# A helical minibinder against Streptomyces SsgA

The starting design is a 65-residue, three-helix minibinder that lies against strands and loops of SsgA, a sporulation and cell division protein from Streptomyces.

Target sequence: MPQHPVAPLPAPRVLTRPMAMELLTPDVAVRIDTTVGYDSRDPHALSIAFHLLGEDTVVWRVDREMILTGSLQPAGDGEVRLRPAPDGGLLLRLGRAGQRAVVRCEQEALGRFVRDTFVLVPQGTEERHIDWGPLLASLRR

Starting design: QSESILLRMLRSILVGLGLSEEEREEIVEVAAEALEAIAEEGDDDDEEVMEIVRSIIIAVRKYAR

Predicted starting complex, target first:
């Protein structure tokens, strides 16, 4: 029997990796220490944690498939927008109009991390990792 | 409203440049007003936004020396 009548959720899988990124301005680039993370319980998304000075950590949730698309062509139309950089990196444009931060990272490094997340949770299997129980319980009340 | 990620990154830069908390908050407040003016014009031009941030960084580097 390949499945139980009520299949249990898979054990959570977590990946984290330090990754350097840069805030870009004309002729000034500022390094930002960053951690990219993935938790199979939120299987569609990466977390990008910007470790800012002054004990300020900002975490941004980014769709993992948008990373793949944005590595090839502009992707996103909201507060997370991605595109290839002219120098072969990846640009993340974060925030609302008139106040977007433009952040550059190495496309190879982020792409490798995304590929590692697909090893853990293959495309098309994300739903197996989502616990719908709390939502369903709230709807029955 | 919650503070934009750009302004939080600017504050981080100012911490690294050694400014006092009062100096940082004053600069961030002025920057926020300038960015809001751009947003009110309906301008979706990252270049204008990042030029403001660049100008602040350059000015502060001169002051902090």
């Amino acid at each position: 029997m390949p499945q139980h009548p009520v299949a249990p959720l898979p054990a959570p899988r977590v990946l984290t990796r330090p990754m350097a990124m840069e805030l870009l301005t004309p002729d000034v680039a500022v390094r930002i220490d960053t951690t990219v993370g993935y938790d199979s319980r939120d299987p569609h998304a990466l977390s990008i944690a910007f470790h800012l000075l002054g004990e300020d950590t900002v975490v941004w949730r980014v769709d993992r498939e948008m990373i793949l698309t944005g590595s090839l062509q502009p992707a996103g139309d909201g507060e997370v927008r991605l595109r290839p950089a002219p120098d072969g990196g990846l640009l993340l444009r974060l925030g609302r109009a008139g106040q977007r931060a433009v952040v550059r990272c190495e496309q190879e490094a982020l792409g490798r991390f995304v590929r590692d997340t697909f090893v853990l949770v293959p495309q098309g299997t994300e739903e197996r990792h989502i616990d719908w129980g709390p939502l369903l319980a709230s709807l029955r009340r | 409203q919650s503070e934009s990620i750009l302004l939080r990154m600017l504050r981080s830069i100012l911490v690294g440049l050694g400014l006092s908390e009062e100096e940082r908050e004053e600069i961030v407040e002025v920057a926020a007003e300038a960015l809001e003016a751009i947003a009110e014009e309906g301008d979706d031009d990252d270049e204008e936004v990042m030029e403001i941030v660049r100008s602040i960084i350059i000015a502060v580097r001169k002051y902090a020396r």

On helix 1, binder Ile5, Leu6 and Met9 cover a hydrophobic patch that includes target Leu23, Phe50, Trp60 and Val103. Helix 2 touches target Gln99. Binder Asp44 and Asp46 pair with target arginines, and helix 3 runs along target Thr25 to Val28.

All structures and effects described here are computed predictions, assessed at the interface, and none is measured.

## M9W, I13M and A39L

If M9W, I13M and A39L were made, predicted binding would be severely compromised, so the starting design stays. Binder Met9 sits among target Leu23, Ile32, Phe50, Leu52 and Val103, while binder Ile13 rests on target Val30. Tryptophan may be too bulky for that pocket, but the candidate cannot be placed reliably and no mutation is isolated.

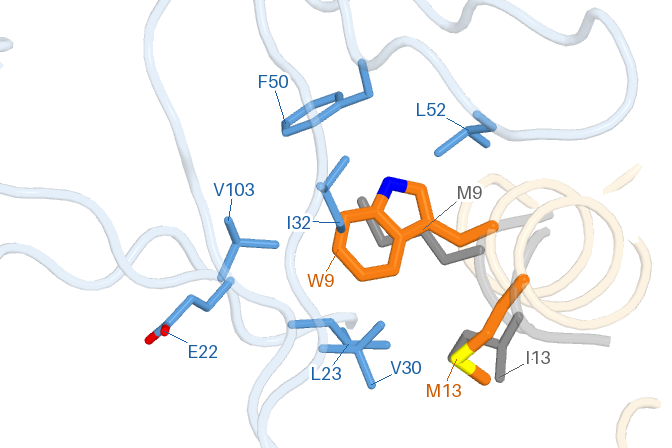
M9W and I13M overlaid on the earlier pose, with old side chains gray, new ones orange, and target residues including Leu23, Val30 and Phe50 blue. In every panel, a dashed line is a polar contact in that particular model; the text goes by what most predictions agree on, which may be fewer bonds.

## A32S, E41A and R54S

Once A32S, E41A and R54S are introduced, the modelled interaction is about the same, and the candidate is set aside. Binder Ser54 trades the arginine's salt bridge with target Asp27 for hydrogen bonds to target Thr25 and Asp27, plausibly an even exchange. The other two positions make no lasting contact before or after.

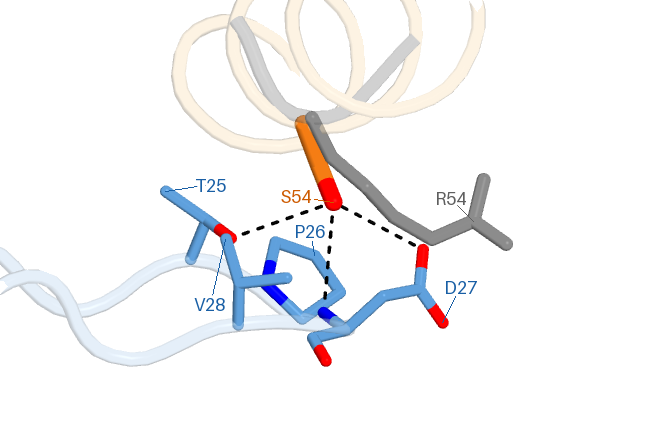
R54S beside target Thr25, Pro26 and Asp27.

## R8K, M50L and R54S

Of the starting design and the R8K, M50L and R54S candidate, the better predicted binder is the candidate, which becomes the best design so far. Binder residue 8 moves from target Asp56 and Val58 to Glu55, which also gains a salt bridge with binder Arg11. Binder Leu50 keeps target Thr25 and Val102 but leaves Leu23, and binder Ser54 hydrogen-bonds to target Thr25 and the Asp27 backbone. Since R54S also appears in the preceding tie, the other mutations may matter more, though none is isolated.

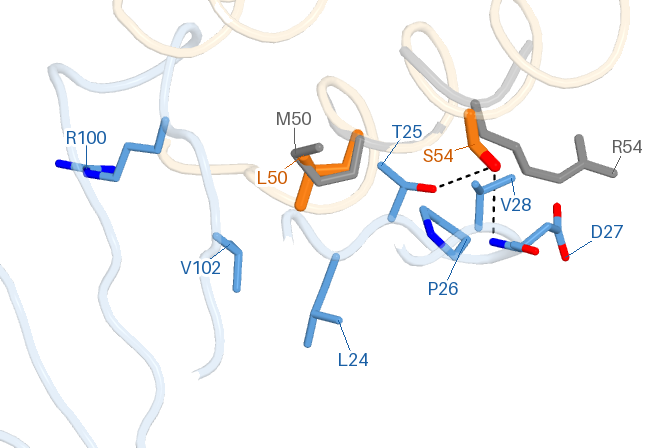
M50L and R54S beside target Thr25, Asp27 and Val102.

## K8A, M9K and L35H

What K8A, M9K and L35H do to predicted binding is weaken it greatly, and they are dropped. No dependable bound arrangement emerges. A likely cause is the charge placed where binder Met9 meets target Leu23, Phe50 and Val103, since shielding a lysine from water is costly without an acidic partner.

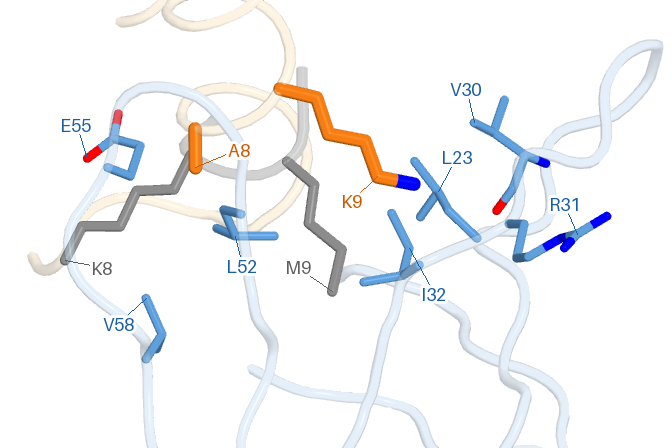
M9K and K8A overlaid on the earlier pose, near target Leu23, Ile32 and Glu55.

## S4E and D46K

With S4E and D46K, binding is expected to suffer badly, so neither is kept. The candidate's position on the target is uncertain. Binder Asp46 forms salt bridges with target Arg93 and Arg100, and lysine would presumably turn attraction into repulsion. Replacing binder Ser4, which touches target Gln99, may also contribute.

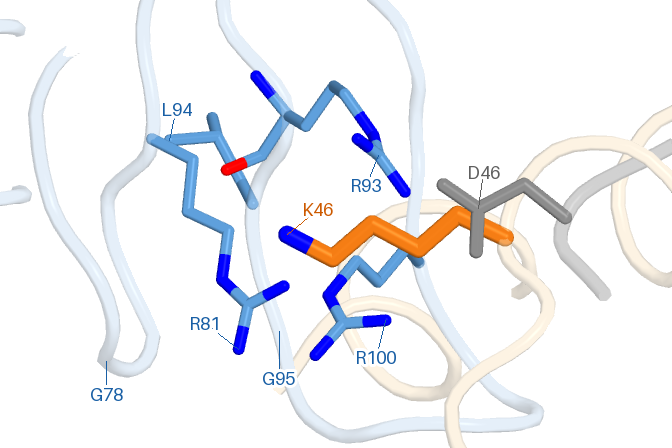
D46K overlaid on the earlier pose, near target Arg81, Arg93 and Arg100.

## K8N, I13W and D46Q

Once K8N, I13W and D46Q are introduced, the computed interaction weakens sharply, and the candidate is discarded. Glutamine lacks the charge that pairs binder Asp46 with target Arg93 and Arg100, and tryptophan may crowd target Val30. Without a trustworthy model of the complex, both explanations remain inferences.

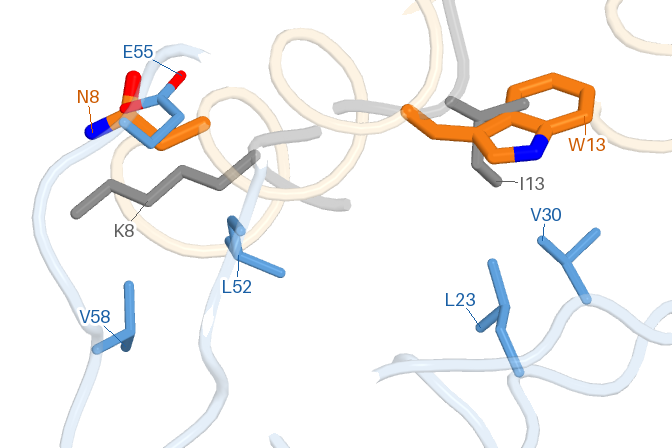
I13W and K8N overlaid on the earlier pose, near target Val30 and Glu55.

## R11H, V15L and L50V

Against the R11H, V15L and L50V candidate, the best design so far is much the better predicted binder and stays. Binder His11 loses the arginine's salt bridge with target Glu55, while binder Leu15 still meets target Leu53. Binder Val50 adds target Pro26 to its contacts, but the hydrogen bond from binder Ser54 to target Thr25 disappears. The polar losses may outweigh the added packing.

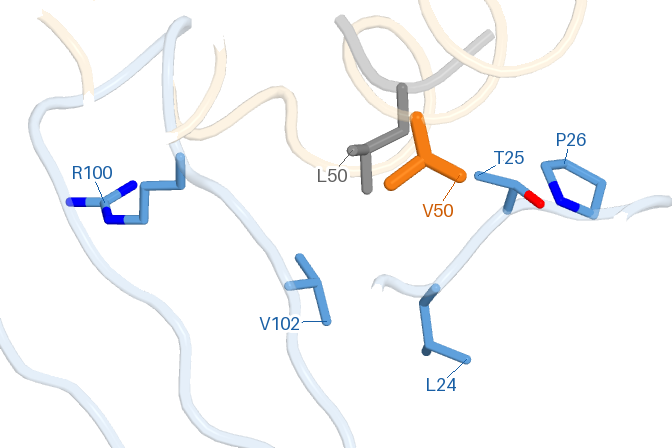
L50V beside target Thr25, Pro26 and Val102.

## S12I, L50E and S54I

S12I, L50E and S54I greatly weaken predicted binding and are not carried forward. Binder Ser12 and Ser54 hydrogen-bond to the target backbone at Leu53 and Asp27 respectively, which an isoleucine side chain cannot do. Glutamate would also put a charge against target Val102. Any of these could explain why the candidate finds no clear placement.

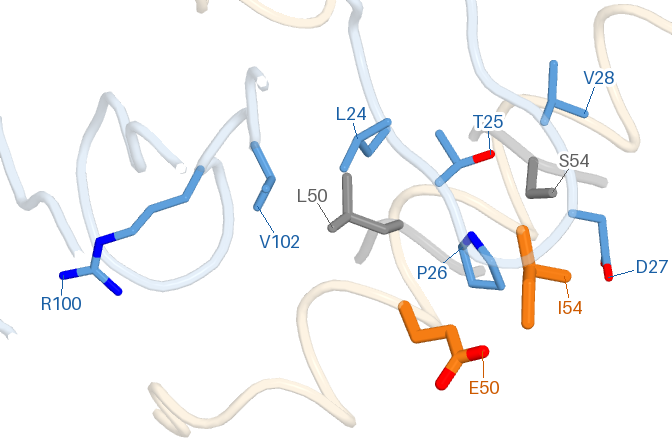
L50E and S54I overlaid on the earlier pose, near target Thr25, Asp27 and Val102.

## A39Q and L50F

If A39Q and L50F were made, modelled binding would be heavily compromised, so both are left out. Binder Leu50 fits against target Thr25 and Val102, where a rigid ring may lack room. Binder Ala39 grazes target Ala97 and Gly98, so glutamine could crowd that loop too. The complex is too uncertain to distinguish these possibilities.

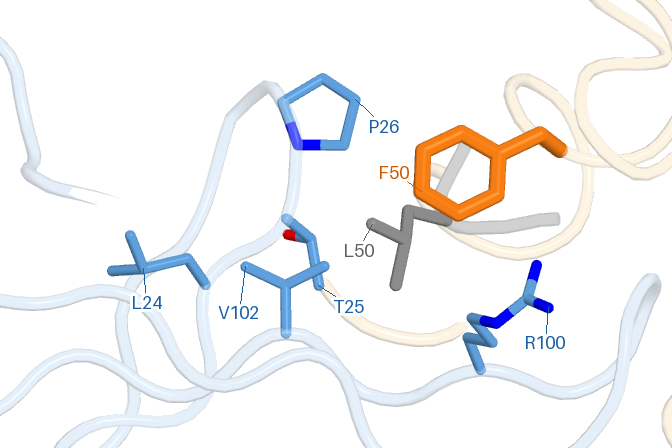
L50F overlaid on the earlier pose, near target Thr25 and Val102.

## E3S, K8D and S54Y

Once E3S, K8D and S54Y are introduced, the predicted interaction is far weaker, and the candidate is dropped. Its bound geometry is unresolved. E3S removes a negative charge near target Glu55, but K8D adds another. Tyrosine is also probably too large to reproduce the hydrogen bonds from binder Ser54 to target Thr25 and Asp27.

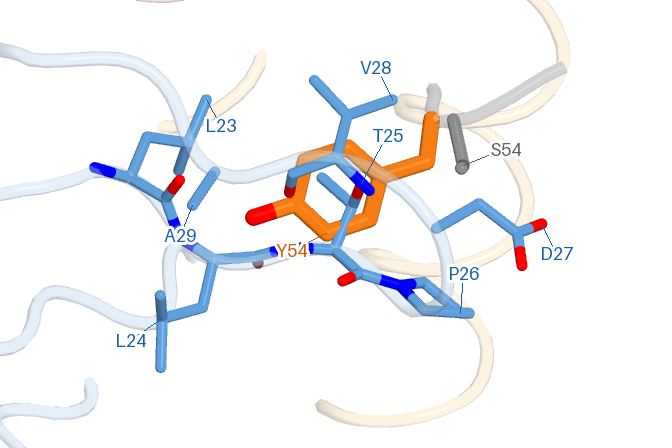
S54Y overlaid on the earlier pose, near target Thr25, Pro26 and Asp27.

## I5L, K8R and R61E

Between the I5L, K8R and R61E candidate and the best design so far, neither is predicted to bind clearly better, so nothing changes. Binder Leu5 keeps target Val58, Trp60 and Leu94 and adds Phe50 and Ala101. Binder Arg8 touches target Glu55 as lysine does, and binder residue 61 loses only glancing contacts. The two conservative substitutions appear tolerated.

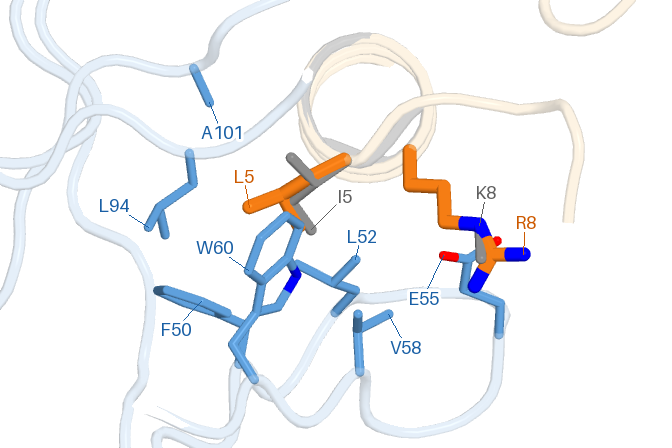
I5L and K8R beside target Phe50, Glu55 and Trp60.

## L6F, K8E and A39L

What L6F, K8E and A39L do to computed binding is weaken it severely, and none is retained. Binder Leu6 nestles against target Leu23 and Gln99 to Ala101, where phenylalanine may not fit. Binder Glu8 could repel target Glu55, and binder Leu39 could crowd target Gly98. No reliable structure settles the cause.

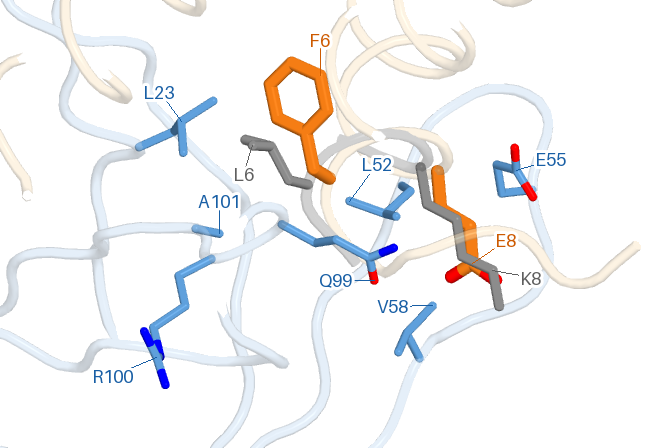
L6F and K8E overlaid on the earlier pose, near target Leu23, Glu55 and Ala101.

## V49A and A64L

With V49A and A64L, binding is expected to improve, and this candidate becomes the best design so far. Binder Ala49 only brushes target Gly98, where valine rested, and binder Ile38 now meets that glycine. Binder Ser54 gains a hydrogen bond to target Asp27. The smaller side chain may let the helices settle differently against the loop. Binder residue 64 has no lasting target contact in either form, though an indirect effect is possible.

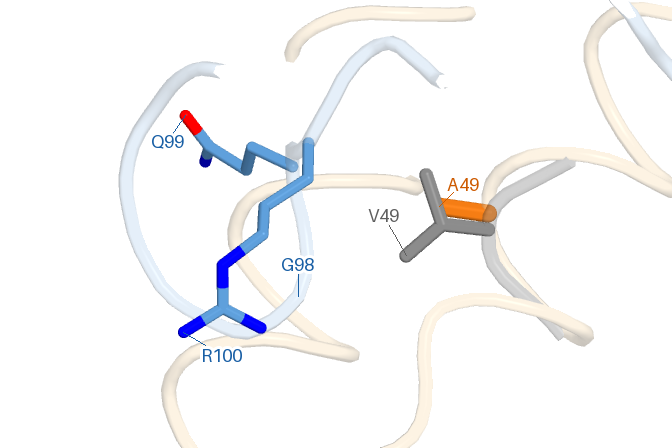
V49A beside target Gly98, Gln99 and Arg100.

## I5V, K8N and L50A

Once I5V, K8N and L50A are introduced, the modelled interaction weakens drastically, and the candidate is set aside. It has no well-defined placement. Binder Ile5 covers target Val58, Trp60 and Leu94, and binder Leu50 covers target Thr25 and Val102, so shortening both probably leaves gaps. Asparagine may also fall short of target Glu55.

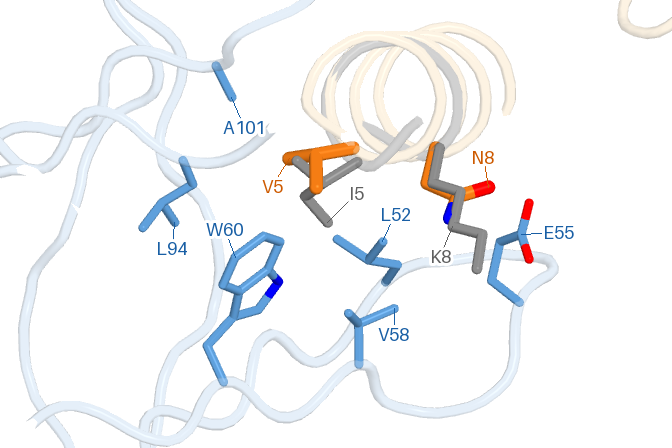
I5V and K8N overlaid on the earlier pose, near target Glu55, Val58 and Trp60.

## I5L and L35F

Of the I5L and L35F candidate and the best design so far, neither is the clearly better predicted binder, and the mutations are not adopted. Binder Leu5 again adds target Phe50 and Ala101, and binder Phe35 lies more fully on target Gln99 than leucine does. The added contacts bring no evident gain.

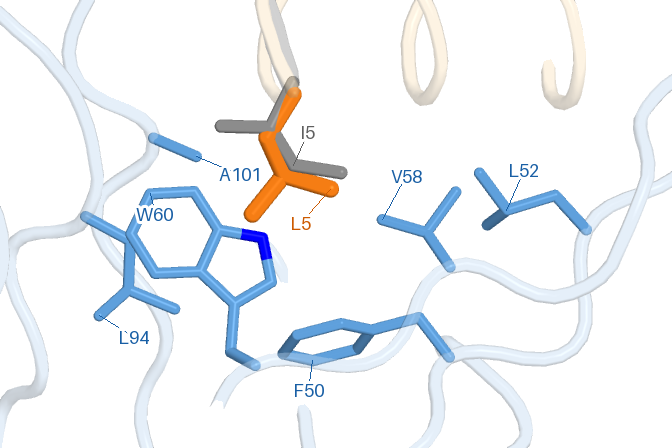
I5L beside target Phe50, Trp60 and Ala101.

## D46E and I58A

D46E and I58A weaken predicted binding and are dropped. Binder Glu46 keeps the salt bridge with target Arg93 but loses the one with Arg100, and binder Asp44 loses target Arg81. Binder Ala58 gives up the isoleucine's contact with target Asp27. Side-chain length may matter alongside charge at the arginines, although the lost packing could also be responsible.

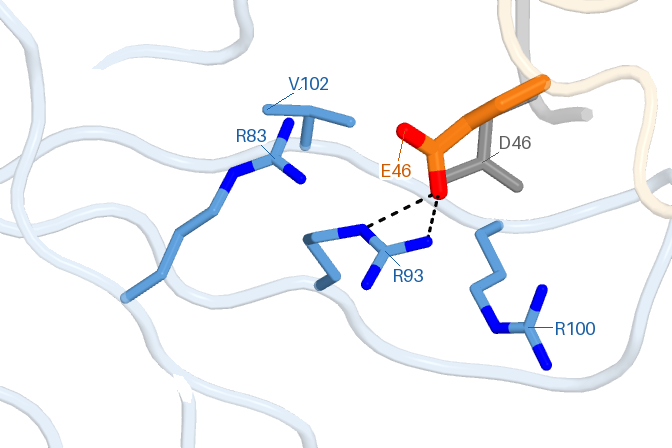
D46E beside target Arg93, Arg100 and Val102.

## D44E and L50Q

If D44E and L50Q were made, computed binding would be compromised, so the best design so far stays. Binder Glu44 only skims target Ala97 and Arg100, losing the aspartate's salt bridges with target Arg81 and Arg100. Binder Gln50 shifts from target Thr25 to Pro26 and brings a polar side chain against target Val102. Either change could account for the decline.

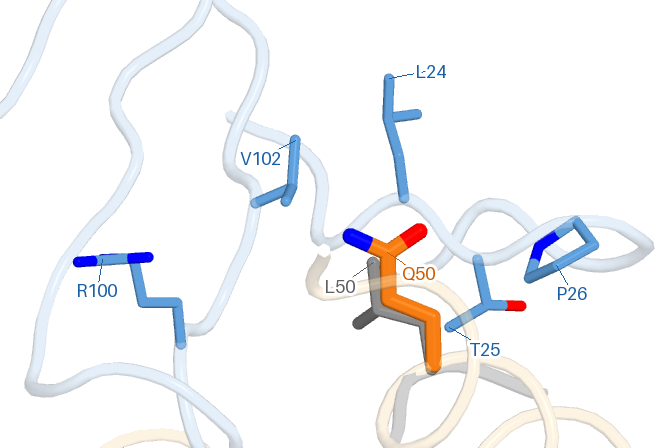
L50Q beside target Thr25, Pro26 and Val102.

## V15I, L35F and D43E

Once V15I, L35F and D43E are introduced, the predicted interaction persists essentially unaltered, and they are not kept. Binder Ile15 meets target Leu53 as valine does, binder Phe35 again rests on target Gln99, and binder residue 43 stays at the fringe of target Ala97 and Gly98. Each mutation preserves its position's hydrophobic or acidic character, which may explain the tie.

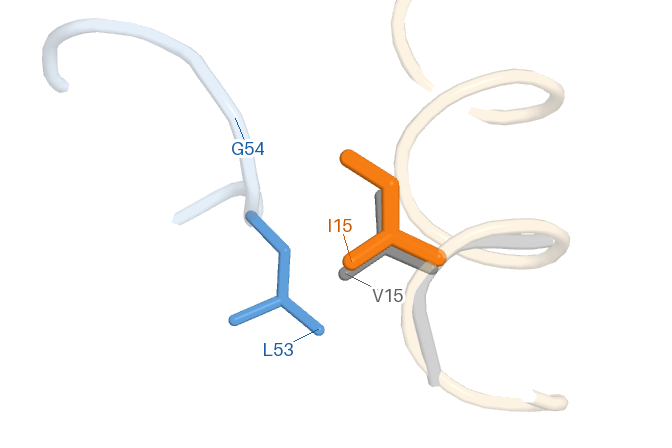
V15I beside target Leu53 and Gly54.

## The final design and what SsgA asks of a binder

The best design overall carries R8K, V49A, M50L, R54S and A64L. It is predicted to bind far better than the starting design, with a confidently modelled interface.

Final design: QSESILLKMLRSILVGLGLSEEEREEIVEVAAEALEAIAEEGDDDDEEALEIVSSIIIAVRKYLR

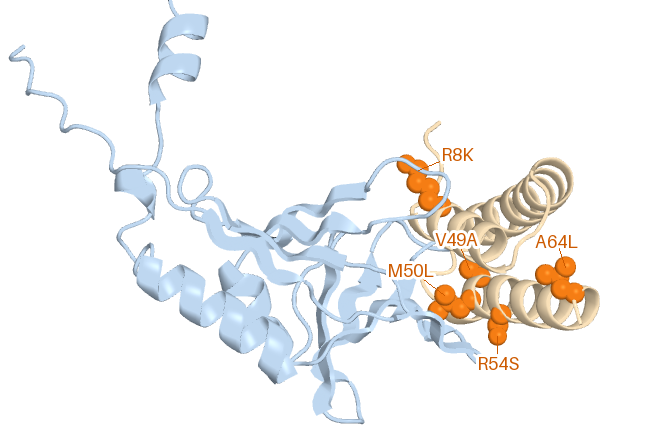
The whole final complex, with the target pale blue, the binder pale orange and side chains that differ from the start as orange spheres.

Every candidate combines mutations, so preferences at single positions are inferred. On helix 1, the predictions favor medium-sized hydrophobic side chains over the patch around target Leu23, Phe50 and Trp60: isoleucine or leucine at binder position 5, together with Leu6, Met9 and Ile13. Candidates with aromatic rings or a charge in this group fare much worse. Near target Glu55, the predictions favor binder Arg11 and either lysine or arginine at position 8.

Opposite target Arg81, Arg93 and Arg100, they favor aspartate at binder positions 44 and 46, where even the candidates with glutamate lose ground. Small hydrogen-bonding serines suit binder positions 12 and 54, next to the target's loop backbones, although arginine also appears tolerated at 54.

Against target Thr25 and Val102, the favored residue is binder Leu50, and candidates with smaller, aromatic or polar replacements all fall behind. Alanine at binder positions 39 and 49 appears to leave room for the target loop around Gly98. Overall, the predictions favor matching side-chain size and charge to each site, while avoiding added bulk in the hydrophobic patch, buried charges and broken salt bridges to the target's arginines.